Mutations in a nanobody designed against the thioester hydrolase YbgC

The nanobody covered a patch of strands and loops on the acyl-CoA thioester hydrolase YbgC from Planctomycetota. This surface was rich in arginine and lysine, with glutamates among them and a nonpolar area alongside. Nothing was measured in the laboratory: the structures were predicted, and each effect was judged from a computed rating of the interface.

Target sequence: MLSEHSTELRVRYDECDPMGLVHHSNYLRYMEIARTELFRASGGNYRDLEASGLFVVVVRIECNYRQPAKYDDLLTIHVQIDRVTEAKIEQSYRVERDGLSLLTAKITLAVINSAGRPQRIPDSLR

Starting nanobody: DVQLVESGGGLVQPGGSLRLSCVASGFYISQYDMGWVRQAPGKGLEWVSEILAVGLPFYADSVKGRFAISRDNAKNTLYLQMNRLKPEDTAVYYCARGEDITEDFEYAGQGTQVTVSS

Predicted starting complex, target first:
Amino acid sequence: MLSEHSTELRVRYDECDPMGLVHHSNYLRYMEIARTELFRASGGNYRDLEASGLFVVVVRIECNYRQPAKYDDLLTIHVQIDRVTEAKIEQSYRVERDGLSLLTAKITLAVINSAGRPQRIPDSLR
Amino acid sequence: DVQLVESGGGLVQPGGSLRLSCVASGFYISQYDMGWVRQAPGKGLEWVSEILAVGLPFYADSVKGRFAISRDNAKNTLYLQMNRLKPEDTAVYYCARGEDITEDFEYAGQGTQVTVSS
Repeated sequence: MLSEHSTELRVRYDECDPMGLVHHSNYLRYMEIARTELFRASGGNYRDLEASGLFVVVVRIECNYRQPAKYDDLLTIHVQIDRVTEAKIEQSYRVERDGLSLLTAKITLAVINSAGRPQRIPDSLR
Repeated sequence: DVQLVESGGGLVQPGGSLRLSCVASGFYISQYDMGWVRQAPGKGLEWVSEILAVGLPFYADSVKGRFAISRDNAKNTLYLQMNRLKPEDTAVYYCARGEDITEDFEYAGQGTQVTVSS
């Protein structure tokens, strides 16, 4: 499992308010894209994990919004795995535009099975 | 100040039960991931069970089905119900708070001894 990954994305028109500023909720989607690409870059496939009966769920998100992103900005989303415990994956995120930090976040992940029951973090996510 | 005080340990025969308690002060247990780790004589810390702030409980394979973690938020108290105890469960049990309760031992109590012996 790679410990970090960076993903670029372009802010779309429908992600912004009438002033062209990204709605705060869309940063969660950007971070989801980044952690999905981290898993892909590590040789993983989220669809295959789910087919095996394991589902990654978010149990905590903490965000610091520093400056807004705007329509048509090219963002770089950095994700880093800080820690993998028995029950949790702790991740740090930065959303940047031209090296300027727009948002920092911490996200805590857990795993459940198809019945919704908690599972320890599988080796494929370590 | 954050403080955790464990109790409920003791000497019990194999197959017996014990209920451990951990009273927390200085914070609300409902807002943190909390758990139990144990240390057998001459061994390192072993992760036993953890309950996340959102209420999801997790267990080590060696205790799954025999132990039950729970909390009473009104009493700010974490519990570990231990059933069908085995000699291998003999250890000092610690209550802990944190992102990694085996590594961030800074927020752990003083422990309670559990001894399973015939």

Residues were numbered sequentially along each chain, without an antibody scheme. Every mutation was made in the nanobody, starting from the best design so far, called the reference.

Round 1 combined L52V and Y59L. Binder L52 lay against target V59 and K88, while binder Y59 only grazed target R120. The result was a large predicted loss. The variant could not be placed reliably on the target, so its contacts were unknown. The shorter valine may have failed to fill the leucine's space, but the two mutations were not separated.

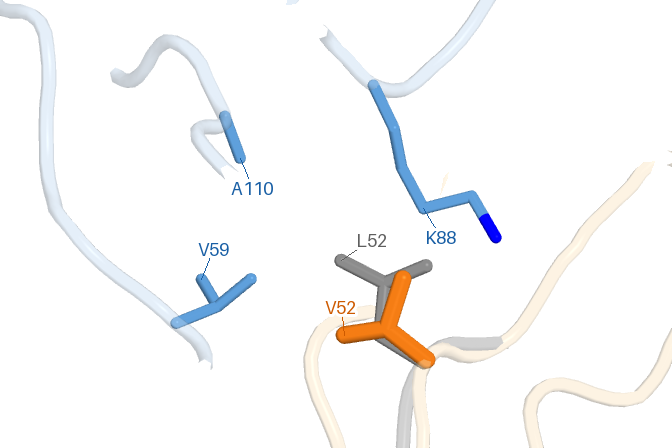
L52V is shown with the old side chain in gray, the new one in orange and target V59, K88 and A110 in blue. Here and below, any dashes link polar atoms that lie close in one sampled model; the description keeps to bonds found in a majority of the models.

Round 2 introduced Q31E and P57A. Binder Q31 had no consistent partner, and P57 rested on target P118. The pair was favored by the calculation and became the reference. E31 also lacked a partner and A57 only brushed P118, so the contacts did not explain the gain.

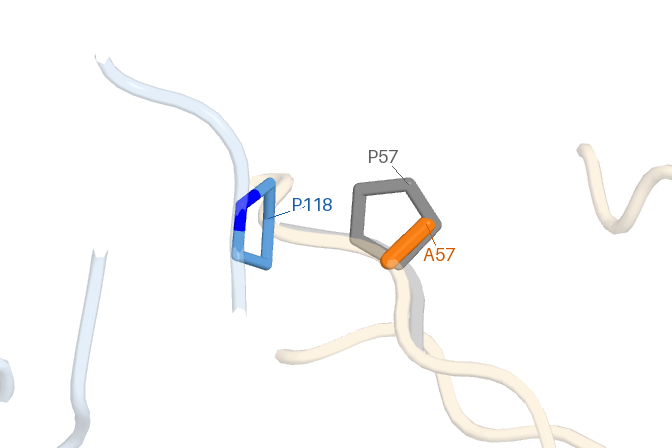
P57A is shown beside target P118.

Round 3 tested M34I, at a residue with no persistent target contact. The variant outperformed the reference in silico and was carried forward. I34 did not engage the target either. This position usually points into a nanobody's core, so isoleucine may have adjusted the support for neighboring binder D33.

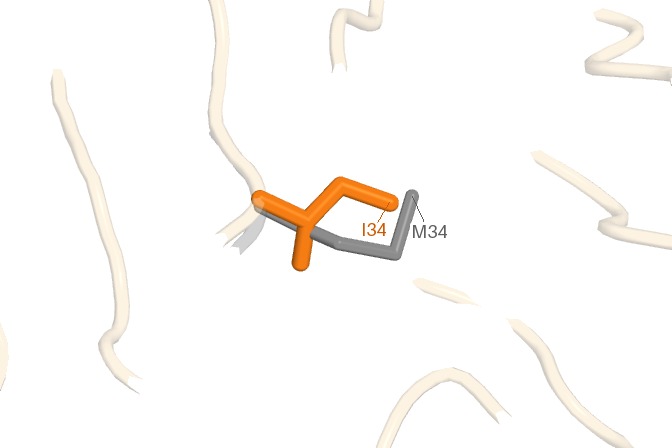
M34I is shown, with no target residue close enough to draw.

Round 4 made D100S, replacing an aspartate that lay against target R83 and T85. Predicted affinity was lower, and the aspartate stayed. S100 kept no regular contact, and binder G98 lost its backbone hydrogen bond to target K88, although binder E99 no longer sat near the like charge of target E90. The small, neutral serine may have left this binder loop less well seated.

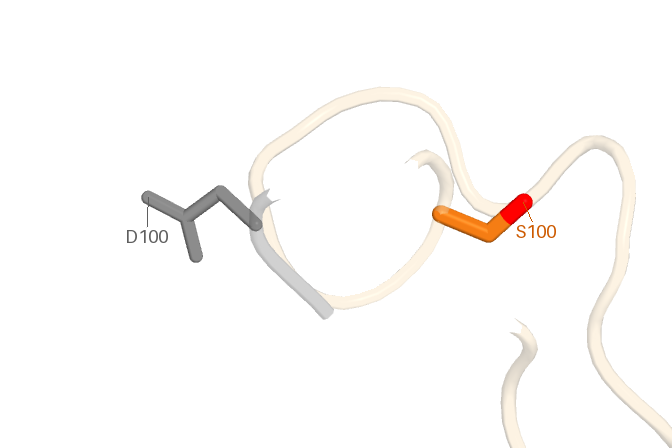
D100S is shown with the earlier binder superimposed on the new pose.

Round 5 paired L52M with F58T. Binder L52 touched target V59 and K88, and F58 covered target A87, P118 and Q119. The variant was far inferior by the score. No dependable binding arrangement emerged. Losing the aromatic ring or exchanging a branched leucine for a flexible methionine could each have spoiled the nonpolar fit.

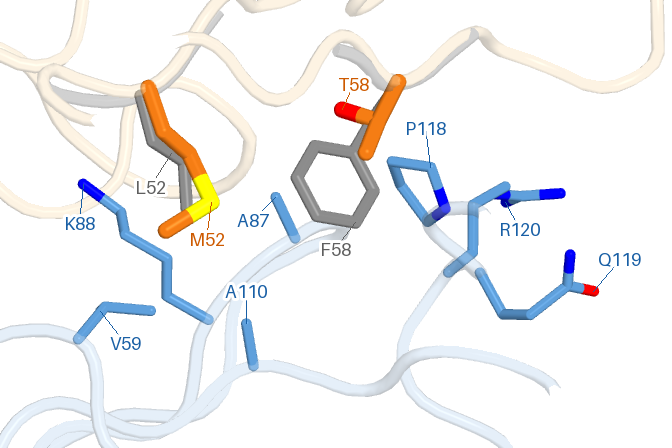
L52M and F58T are overlaid on the earlier pose, near target V59, A87, K88, P118 and Q119.

Round 6 brought together A57W and F58V. Binder A57 made marginal contact with target P118, while F58 sat on target A87, P118 and Q119. The calculation strongly disfavored the pair. Despite its size, W57 scarcely met P118, whereas V58 kept the ring's partners and added target R120. Binder E50 gained contact with target A87, but target K88 lost its packing with L52 and its hydrogen bond with G98. The altered bulk may have shifted the nanobody and loosened its hold on K88.

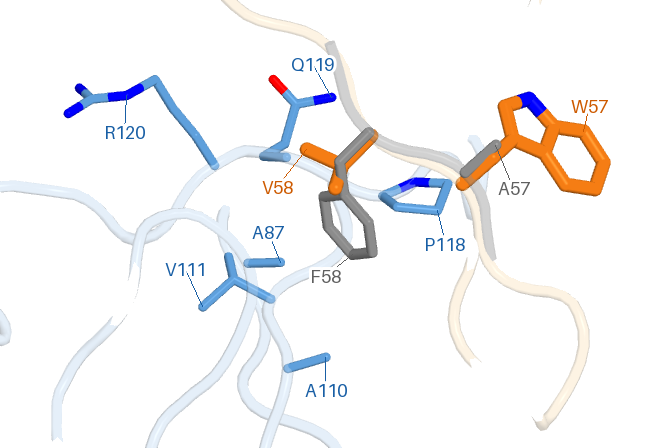
A57W and F58V are shown with target A87, P118, Q119 and R120 among their neighbors.

Round 7 tried A57M alone, again replacing the alanine at the edge of target P118. Predicted affinity was essentially unchanged, and A57 was retained. Methionine touched P118 just as lightly, suggesting that extra length found little to pack against here.

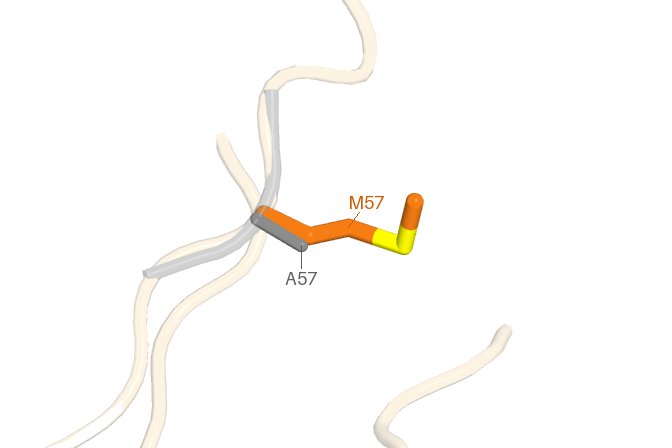
A57M is shown, with no target residue within drawing range.

Round 8 combined T102V and F105P, at two residues without lasting target contacts. This gave a predicted gain, and both mutations entered the reference. Neither new residue engaged the target, but binder D100 acquired a salt bridge to target R83. Valine and especially proline restrict backbone shape, so the pair may have helped through the loop's conformation. Their separate contributions were unknown.

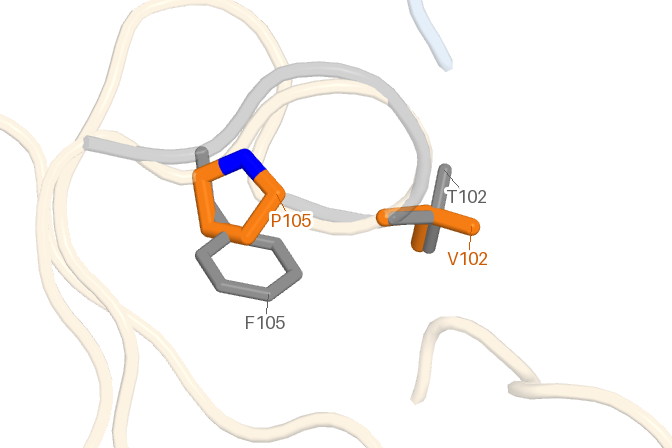
T102V and F105P are shown, with no target residue near enough to appear.

Round 9 introduced S30D at a serine with no regular partner on the target. The variant was about level with the reference and was not adopted. D30 found no partner either, so its charge was probably too remote from the basic patch to matter.

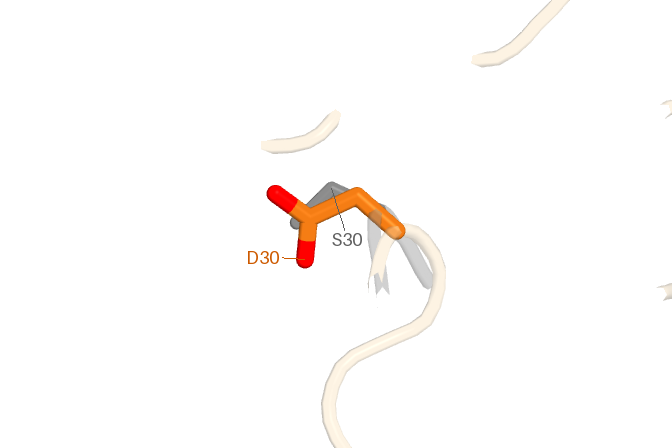
S30D is shown, with no target residue close enough to include.

Round 10 made D33E and G98Y. Binder D33 formed salt bridges with target R60 and K88 and also leaned on K88, to which G98 made a backbone hydrogen bond. The variant underperformed by a wide margin in silico. Its position on the target was too uncertain to assign contacts. A longer acid could have misplaced the charge, and tyrosine could have crowded a site suited to glycine.

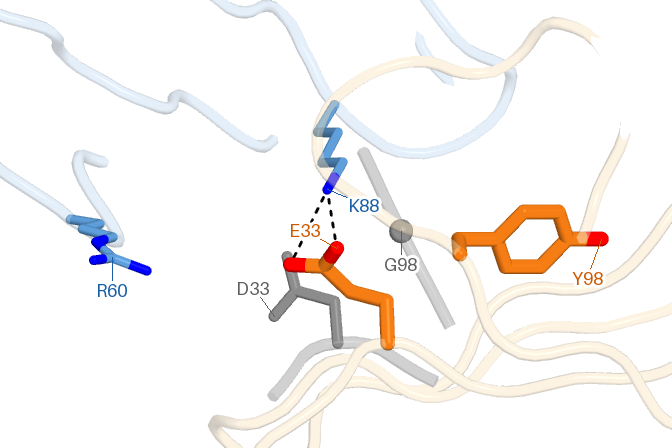
D33E and G98Y are shown with target R60 and K88.

Round 11 paired L56F with D100Y. Binder L56 rested on target P118, while D100 touched target T85 and formed an ion pair with R83. The variant was inferior by the score. F56 spread across target V59, A110, I112 and P118, and binder F58 reached target R120. However, Y100 met R83 and T85 without a salt bridge, and binder D33 lost its bridge to target R60. The wider nonpolar contact apparently did not make up for these changes.

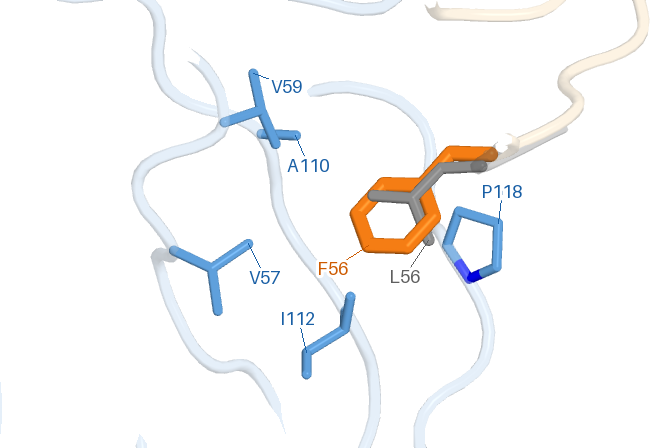
L56F is shown against target V57, V59, A110, I112 and P118.

Round 12 tested D33S alone, replacing the acid that linked target R60 and K88. Predicted affinity was much lower. S33 still touched K88 and hydrogen-bonded to it, but the salt bridges were gone. Binder E99 moved from target E90 toward R83, and D100 lost its bridge to R83. This isolated change suggested that a neutral hydrogen bond could not substitute for a negative charge between the basic side chains.

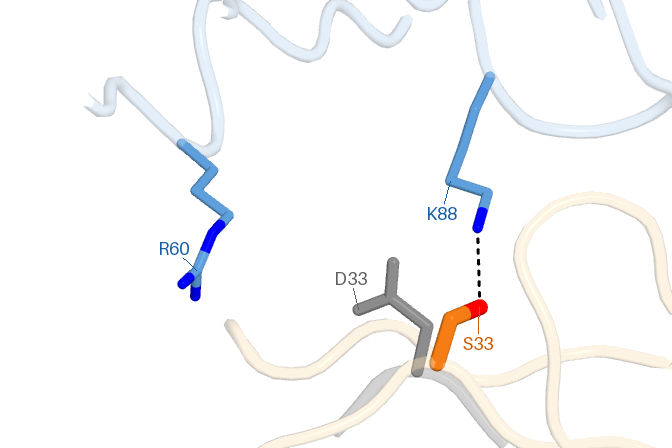
D33S is shown beside target R60 and K88.

Round 13 combined D33E, at the partner of target R60 and K88, with L56W, at the leucine on target P118. A large predicted loss followed. E33 paired with K88 but not R60, and approached the like charge of target E90. W56 covered target V57, V59, A110, I112 and P118, while binder F58 and E99 added packing on target R120 and R83, respectively. Yet K88 lost its salt bridge with binder E50 and its contact with L52, and binder V54 left target V59. The longer acid, the bulky ring or both probably disturbed the fit around K88.

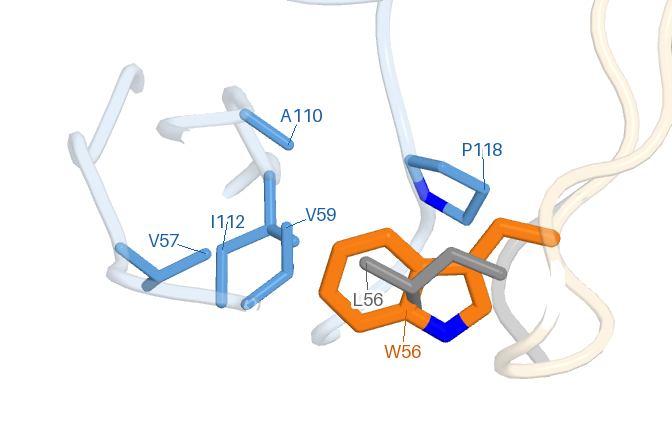
L56W is shown with target V57, V59, A110, I112 and P118.

Round 14 introduced D33Y and G98K, changing the acid paired with target R60 and K88 and the glycine hydrogen-bonded to K88. The pair was heavily disfavored by the calculation. No trustworthy complex was obtained. Removing an acid and adding a lysine beside basic target residues plausibly caused repulsion, perhaps with crowding as well.

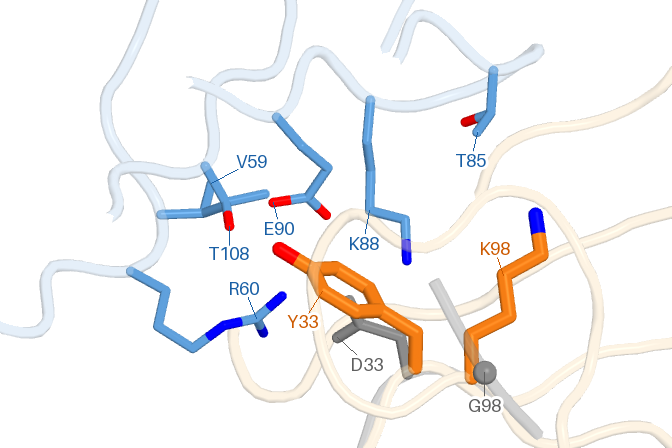
D33Y and G98K are overlaid on the earlier pose, with target V59, R60, T85, K88, E90 and T108.

Round 15 joined S30D to D104N. Binder S30 had no stable target contact, whereas D104 formed a salt bridge with target R83. The calculation rated the variant about equal to the reference, which was kept. D30 remained unengaged, N104 only skimmed R83, and binder D100 also lost its bridge to that arginine. These bridges therefore seemed dispensable, perhaps because binder E99 still paired with R83.

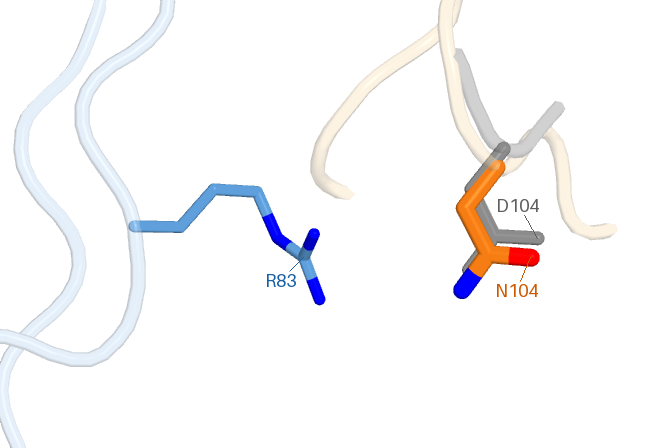
D104N is shown beside target R83.

The best design overall was the reference from round 8, carrying Q31E, M34I, P57A, T102V and F105P. It was far superior to the starting nanobody by the score, and its interface was predicted with confidence.

Final nanobody: DVQLVESGGGLVQPGGSLRLSCVASGFYISEYDIGWVRQAPGKGLEWVSEILAVGLAFYADSVKGRFAISRDNAKNTLYLQMNRLKPEDTAVYYCARGEDIVEDPEYAGQGTQVTVSS

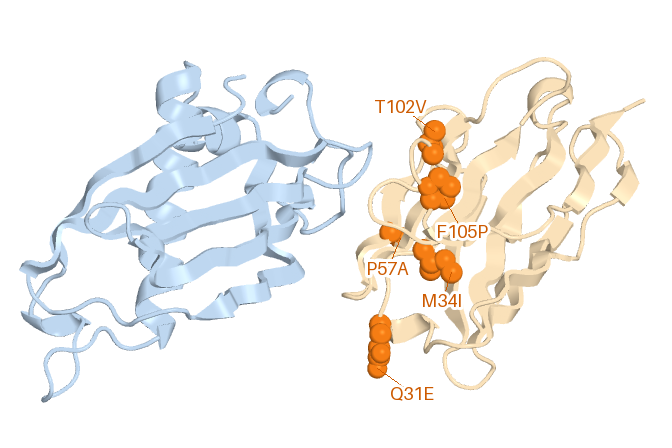
The whole final complex is shown with the target in pale blue, the binder in pale orange and the side chains that differ from the start as orange spheres.

Taken together, the predictions favored a binder that met this basic surface with well-placed acids. The clearest preference was for aspartate at binder position 33, bridging target R60 and K88. Binder E50, L52 and the backbone bonds of G98 and E99 completed the setting around K88. Binder D61 and W47 met target R120, while E99, D100 and D104 faced target R83, where aspartate was preferred at 100 but asparagine was tolerated at 104. On the nonpolar side, the favored design kept leucines at 52 and 56, valine at 54 and phenylalanine at 58 against target V59, A87 and P118, although 52, 56 and 58 were changed only in pairs and 54 was untested. The predictions argued against neutralizing position 33, and against combinations that enlarged 33, 56 or 98, replaced L52 or shrank F58, even when new contacts appeared. The predicted gains came from positions with little or no direct contact, with the central interactions left intact.